A helical protein surface crowded with carboxylates and lysines is an awkward thing to bind. Its charges are already well served by water, and there is little exposed hydrophobic area to pay for covering them. That is the problem posed here to a nanobody by a TetR-family transcriptional regulator from Bacillota. All the structures and binding effects below come from computation, and none from experiment.

The target sequence is: MRHKDENKNENIFNATIQLINEIGLAETSMSKIAKKAKVSASTIYVYFENKEDLLNKLYLNVKKMMTEAIFNNFDASLSLQEAFENSLRKFVEFTLANKDYFLFIEQFQNSPLLNKISRDEITDICEPLYSLFEKGKKQHVFKQVDTNLLAIFTLQPLMQFVKEHFNGTTTINEANLNKVIQMSWDAIKA

The starting nanobody is: QVQLVESGGGLVQPGGSLRLSCAASGFTFSNAIMNWYRQVPGQGLEWVTSINTKGSTKYADSVKGRFTVSRDNPKSTVSLQMNSLKPEDTGVYYCMARPTDPTLTAHWGQGTQVTVSS

Computed backbone of the complex, before any changes:
């Protein structure tokens, strides 16, 4: 096993996600995280100033992992529609393989604890997605609306679909995933 | 008023080099991710490269190793050094700025023509 400092950060992050999913954001504290991660409180404060700092860094880490999973090995030969649909399919694949990360994203993305510095960093991390939307607008393949609206109509229904899978209301399969992806395309295409 | 002005395009023989420049004004340049795109006649708009607010770069596979993007934040410029040019690099090259604020739309330049031909 390789290891080192990176293992302590991952351990702290995993403990934090588990606690948030068990007891919620409000009840999660630095001391409870340290106990769950089996590290000292002083160890946590070497890496993180406070709970807000830890949560924002965790969110950036999870968003970076997700964006890399979706856009790593991007195939430049794909049409715009193929690139869009492939990105949505990879988003669902990531969330199905990483339930705890998805549930954290869903809870934290609209939290007042998400600070402005992290929001600016998120835009940088998500640049491949925003560039896809801007390319589509430049080529008049997508509706000529704010890119934020394209993101809302693409991502929010998909996040709800995944959430209903995890709470047992539905089961994602190839057929209904294809329908959701097609509906998302129809919502943003010109 | 936001402006992006590309320059440095032209006609060059295969194997040659060109350096494109994009001068930006009217926004906080250091808070934008800068991109180069190209439009090949009869084909779609193709992403070529990007450089983020921290100077980290990404390249399309078709240009990796031949093209180098850089930014000069004090001068509000982004540059594209293009080496070992091929006929398939022919197209209109656009500079594009994406502000880190997701509610702001991207800005595009007017483009500069690059033609790689004997």
């Amino acid at each position: 096993m390789r290891h080192k400092d990176e293992n302590k950060n991952e351990n702290i992050f995993n403990a934090t996600i588990q606690l948030i999913n068990e007891i919620g954001l409000a009840e999660t504290s630095m001391s409870k995280i340290a106990k769950k991660a089996k590290v000292s409180a002083s160890t946590i404060y070497v890496y993180f100033e406070n709970k807000e700092d830890l949560l924002n860094k965790l969110y950036l880490n999870v968003k970076k992992m997700m964006t890399e999973a979706i856009f790593n090995n991007f195939d430049a030969s794909l049409s715009l529609q193929e690139a869009f649909e492939n990105s949505l399919r990879k988003f669902v694949e990531f969330t199905l393989a990483n339930k705890d990360y998805f549930l954290f994203i869903e809870q934290f993305q609209n939290s007042p604890l998400l600070n402005k510095i992290s929001r600016d960093e998120i835009t940088d991390i998500c640049e491949p997605l925003y560039s896809l939307f801007e390319k589509g607008k430049k080529q008049h393949v997508f509706k000529q609306v704010d890119t934020n609206l394209l993101a809302i109509f693409t991502l929010q229904p998909l996040m709800q679909f995944v959430k209903e899978h995890f709470n047992g209301t539905t089961t994602i399969n190839e057929a209904n995933l294809n329908k959701v992806i097609q509906m998302s395309w129809d919502a943003i295409k010109a | 008023q936001v402006q992006l002005v590309e320059s440095g395009g032209g006609l060059v023989q295969p194997g040659g080099s060109l350096r494109l420049s994009c001068a930006a004004s009217g926004f906080t340049f250091s808070n934008a991710i800068m991109n180069w795109y190209r439009q090949v006649p009869g084909q779609g708009l193709e992403w070529v490269t990007s450089i983020n607010t921290k100077g980290s770069t990404k390249y399309a596979d078709s240009v990796k190793g031949r093209f180098t993007v850089s930014r000069d934040n004090p001068k509000s410029t982004v540059s594209l050094q293009m080496n070992s040019l091929k006929p398939e690099d022919t197209g209109v090259y656009y500079c594009m700025a994406r502000p880190t604020d997701p509610t702001l739309t991207a800005h595009w330049g007017q483009g500069t023509q690059v033609t790689v031909s004997s």

Residues are numbered sequentially along each chain, without an antibody scheme. Each mutant is compared with the parent sequence, meaning the best design so far. Replacements are always in the binder, which at the outset has no reliably modelled position on the target.

The first mutant, N52G/R98Y/T100A, is a poorer predicted binder. It removes an amide from CDR2 and a positive charge and a hydroxyl from CDR3, while adding an aromatic ring. Neither it nor the parent sequence docks convincingly, so contacts cannot explain the difference.

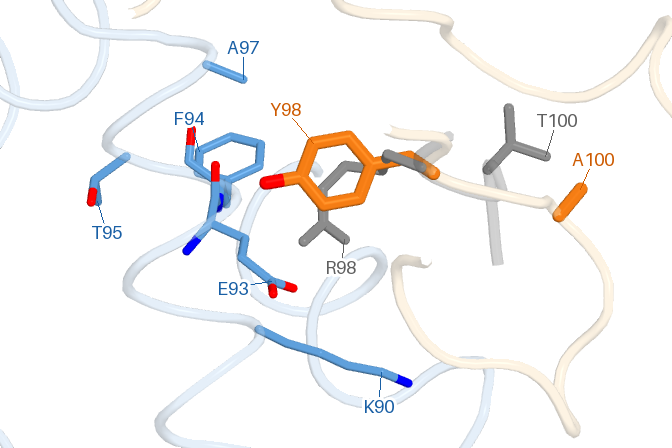
R98Y and T100A near target K90, E93, F94, T95 and A97, with the old binder laid onto the new pose, old side chains gray, new ones orange and target residues blue. Here and below, any dashes link polar atoms that lie close in one sampled model; the text goes by what most predictions agree on, which may be fewer bonds.

With N52K/K54Y/R98A, the modelled interaction gets weaker. CDR2 shifts its lysine and gains a tyrosine, while CDR3 loses its arginine. The placement remains uncertain, and no single replacement can be blamed.

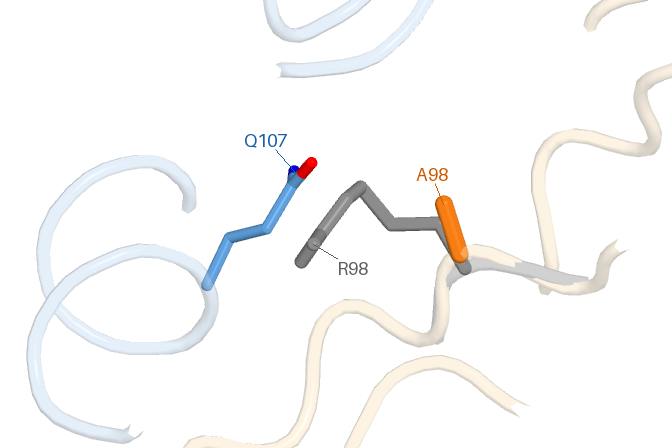
R98A and target Q107, with the old binder laid onto the new pose.

N35D, at the end of CDR1, is predicted to impair binding. An extra carboxylate could be unwelcome against an acidic surface, but without a dependable pose that is only a guess.

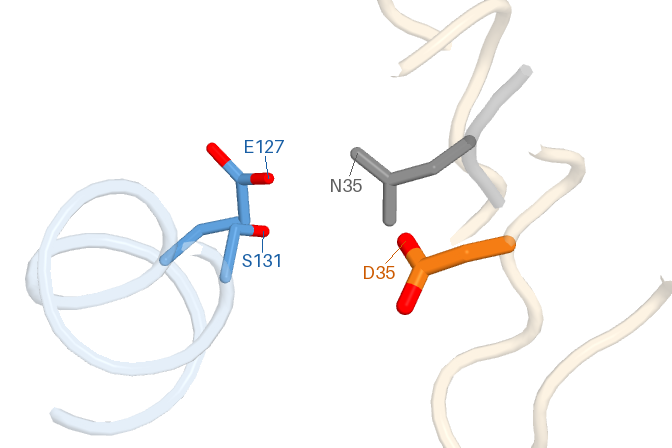
N35D with target E127 and S131.

T103Q, in CDR3, is predicted to improve binding, and it becomes the parent sequence. The nanobody now has a credible position: its N52 hydrogen-bonds to target D124, its K58 forms a salt bridge with the same aspartate, and its L104 lies against target T123, Y130 and N148. Q103 itself only grazes target D146 and N148, so its own contacts hardly explain the gain. Trading a β-branched residue for a flexible one may help the loop settle.

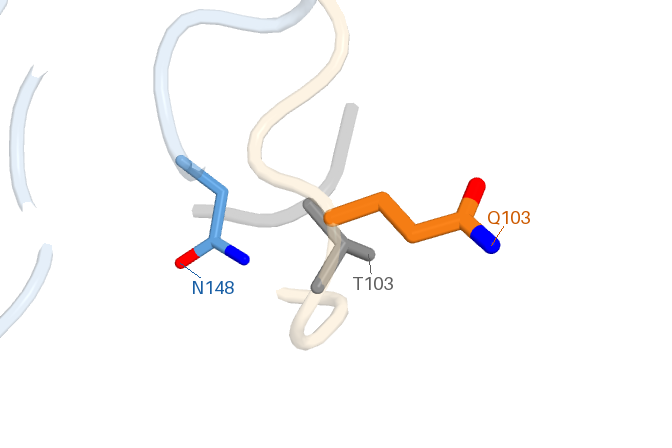
T103Q with target N148.

N52T gives a much poorer predicted binder. The CDR2 asparagine both packs against and hydrogen-bonds to target D124, whereas with threonine the whole pose becomes uncertain. A shorter, branched side chain apparently cannot stand in for the amide, despite being polar.

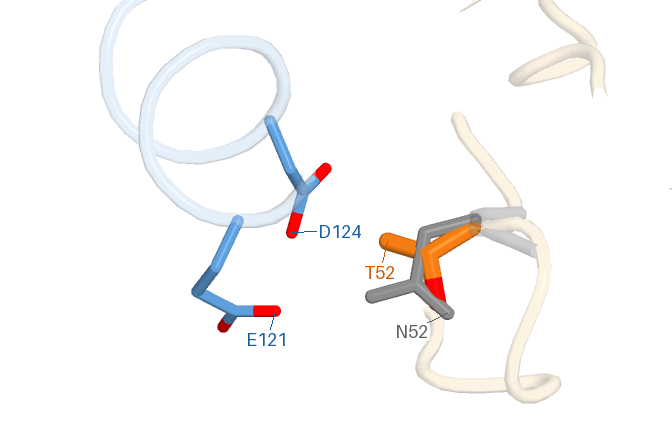
N52T with target E121 and D124, the mutant laid onto the earlier design's pose.

N52Y is expected to be a far weaker binder. The contact with target D124 again gives way to an ill-defined complex. Since both a small and a large hydroxyl-bearing residue fare badly, the position probably needs something of asparagine's shape.

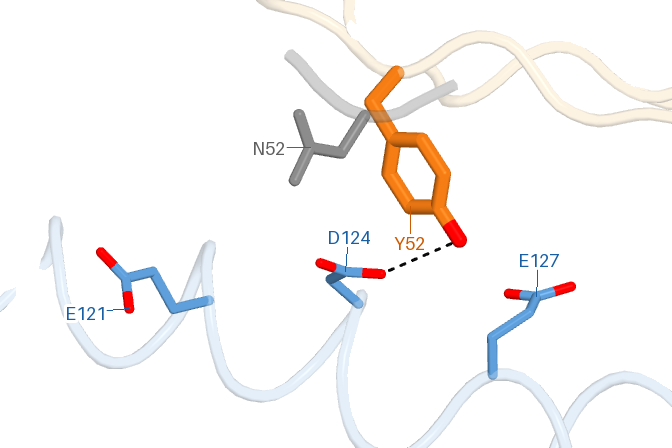
N52Y with target E121, D124 and E127.

For N35Y/K54R/L104P, the modelled interaction gets much weaker, and no clear binding mode survives. In the parent sequence, N35 only brushes target E127, and K54 is at the fringe of target I117 and E121. L104 has the most to lose, with its packing on target T123, Y130 and N148, and proline would also constrain CDR3. That makes L104P a suspect, though it is not tested alone.

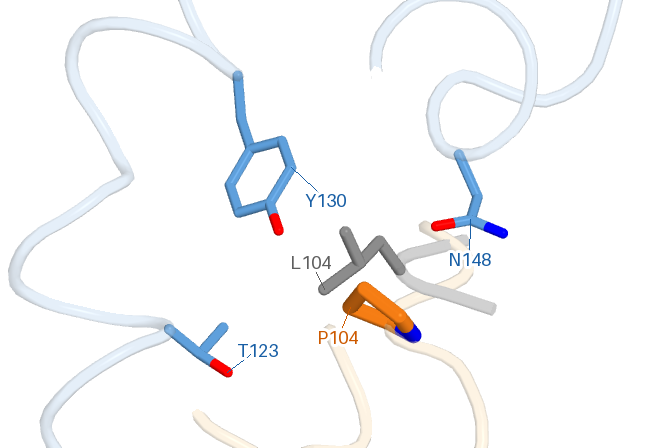
L104P with target T123, Y130 and N148.

N52F/P102I/Q103S is predicted to impair binding severely. Phenylalanine cannot make the hydrogen bond to target D124, and the two CDR3 replacements alter residues lightly touching target N148. The model no longer places the binder reliably. This fits the other results at position 52, but the three effects cannot be separated.

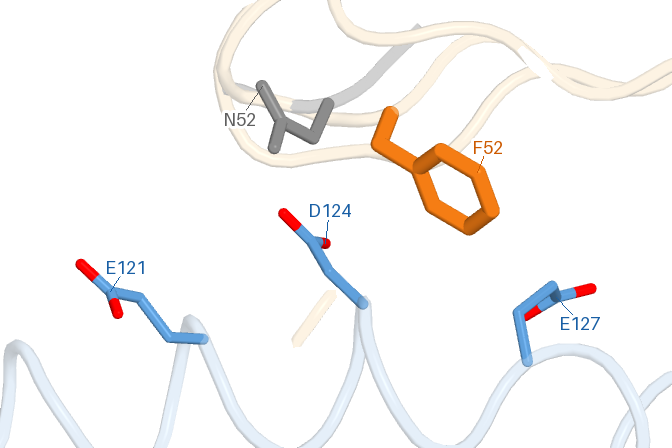
N52F with target E121, D124 and E127.

I33L/K58V/P102M is a much better predicted binder, and all three replacements are carried forward alongside T103Q. In CDR1, L33 keeps the isoleucine's packing on target T123 but leaves D124. In CDR2, V58 scarcely reaches D124, giving up the lysine's salt bridge and its hydrogen bond to that residue's backbone. In CDR3, M102 makes a backbone hydrogen bond to target N148, which the proline only skimmed.

Elsewhere, binder N52 loses its hydrogen bond to D124 and R98 its packing on target E134. In exchange, binder N35 packs against target E127, while framework L45 meets target E134 and framework Q43 forms a backbone hydrogen bond with target K135. The nanobody seems to loosen its hold on D124 and seat its framework further along the helix, although this mutant alone cannot say which replacement is responsible.

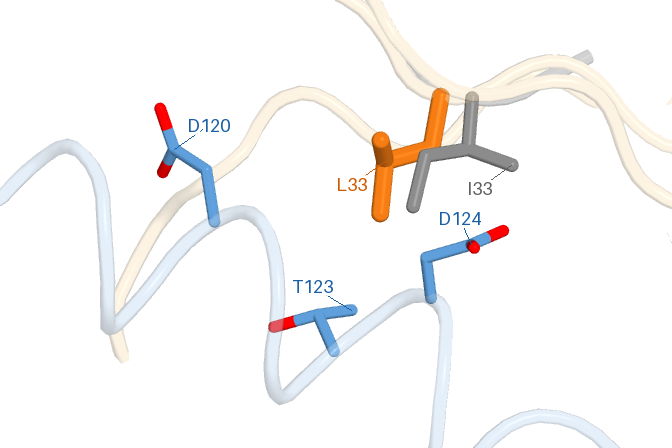
I33L with target D120, T123 and D124.

R98G is expected to be a much weaker binder. The CDR3 arginine forms salt bridges with target E127 and E134, and without it the pose is no longer trustworthy. The likely cause is the loss of a counter-charge for two glutamates, perhaps compounded by glycine's flexibility.

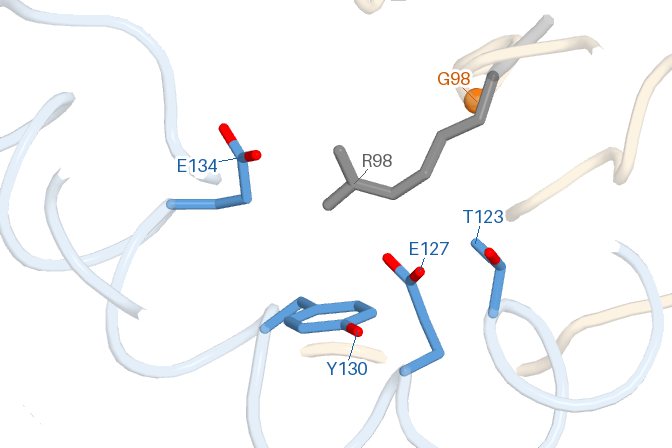
R98G with target T123, E127, Y130 and E134, the mutant laid onto the earlier design's pose.

P99L/T100I/M102P leaves predicted binding about the same, and the parent sequence stays. Position 99 makes no lasting target contact as either residue. I100 still packs on target D120 but lacks the threonine's hydrogen bond to target K116. P102 keeps a backbone hydrogen bond to target N148, and binder R98 regains its packing on target E134. These CDR3 changes could be individually harmless or could offset one another.

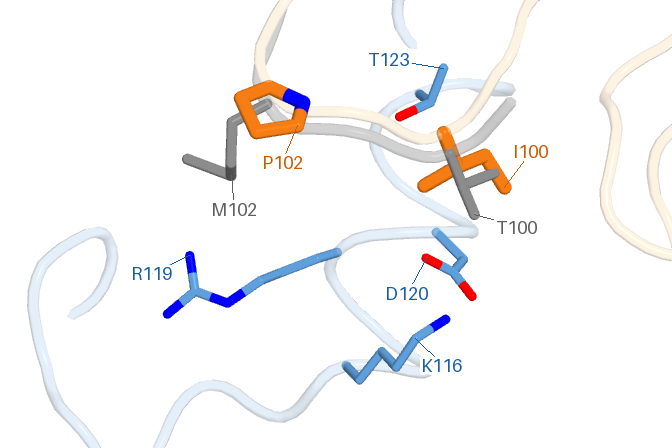
T100I and M102P with target K116, R119, D120 and T123.

T100I on its own makes the modelled interaction far weaker. Isoleucine preserves the β-branch and the packing on target D120, but has no hydroxyl for target K116. That hydrogen bond therefore seems valuable in this loop, and the accompanying replacements in the previous mutant presumably made up for its loss.

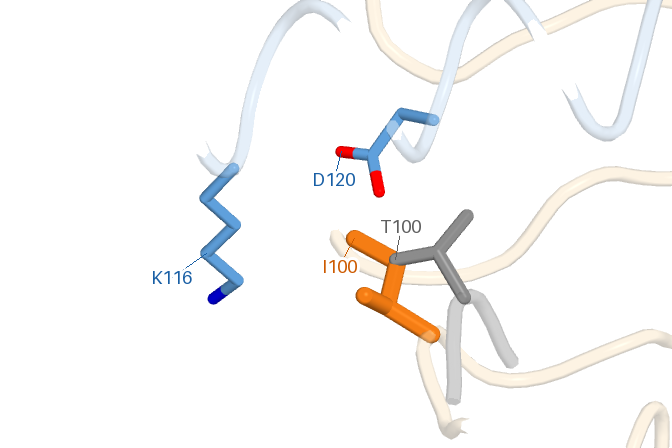
T100I with target K116 and D120.

V58K, which restores the original lysine, is predicted to impair binding greatly. The salt bridge and backbone hydrogen bond to target D124 return, as does the hydrogen bond from binder N52, and binder R98 packs on target Y130. However, binder N35 loses its packing on target E127, and framework Y37 its packing on target S131 and E134. My reading is that the lysine draws the nanobody toward D124 at the expense of a better fit along the helix. An exposed salt bridge often gains little over solvation by water.

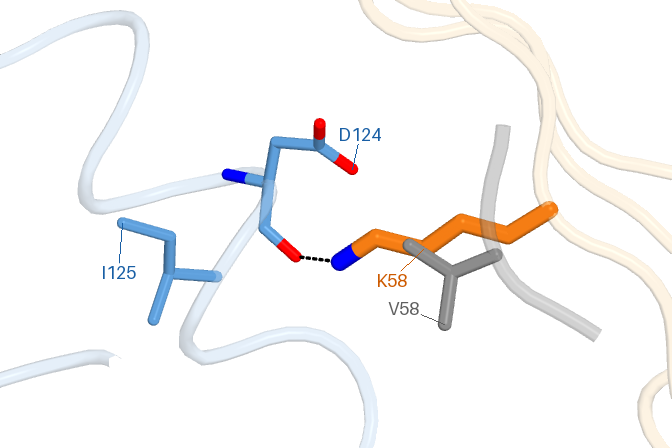
V58K with target D124 and I125.

D101T yields a far poorer predicted binder, with no well-defined placement. The aspartate has no persistent contact with the target, so the interface does not explain this. It may help maintain the shape of CDR3.

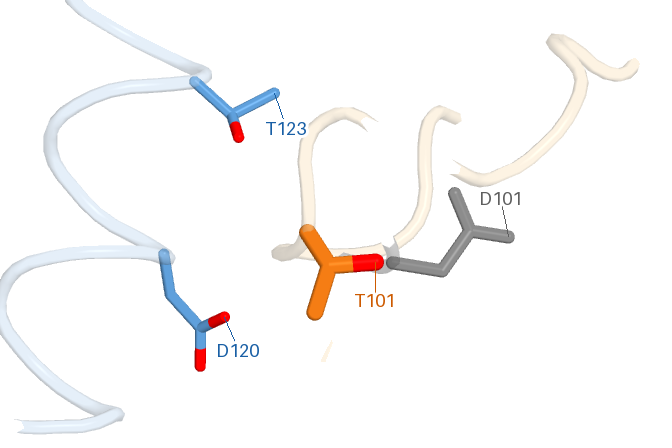
D101T with target D120 and T123.

With M102P alone, the modelled interaction gets much weaker. The backbone hydrogen bond to target N148 disappears, leaving the proline just within reach of target D146, and binder T100 loses both target K116 and D120. Proline can keep the N148 bond, as it does alongside P99L and T100I, so the trouble is probably the conformation of the loop as a whole. Removing the proline at 99 may be what lets it accommodate one at 102.

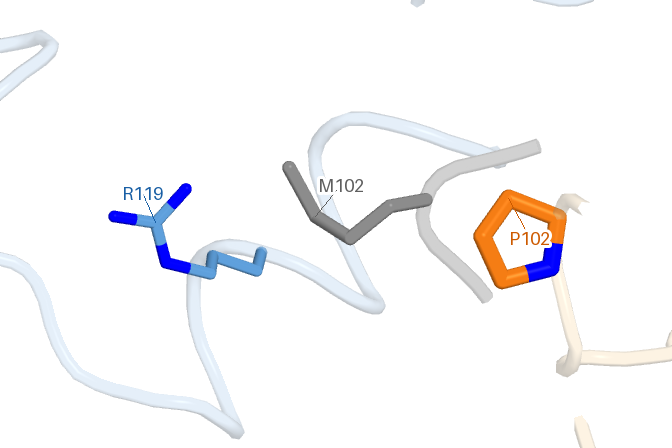
M102P with target R119.

The best design overall is I33L/K58V/P102M/T103Q, expected to be a far stronger binder than the start, though its modelled interface is only moderately certain.

Its sequence is: QVQLVESGGGLVQPGGSLRLSCAASGFTFSNALMNWYRQVPGQGLEWVTSINTKGSTVYADSVKGRFTVSRDNPKSTVSLQMNSLKPEDTGVYYCMARPTDMQLTAHWGQGTQVTVSS

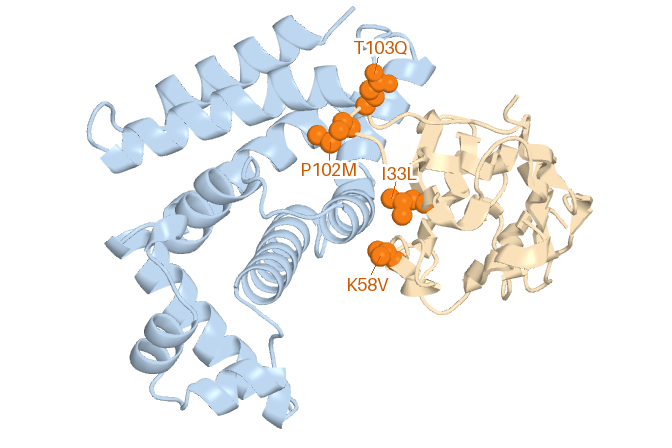
The final complex, with the target pale blue, the binder pale orange and the side chains that differ from the start shown as orange spheres.

The predictions favor a binder that lies along the target helix using both CDR3 and its framework. CDR3 wants arginine at 98 for target E127 and E134, a hydroxyl at 100 for target K116, and aspartate retained at 101. Methionine at 102 and glutamine at 103 present backbone to target N148, while L104 supplies hydrophobic packing on target T123, Y130, T147 and N148. Framework Y37, Q43, L45, W47 and W108, mostly aromatic or aliphatic, cover the target from E127 to K138, with Y37 hydrogen-bonding to E127, although none of these is varied here. Beside target D124, the models prefer asparagine at 52 and a small, uncharged valine at 58. They argue against threonine or an aromatic ring at 52, a lone proline replacement at 102, and a lysine at 58 that gains a salt bridge while the broader packing is lost.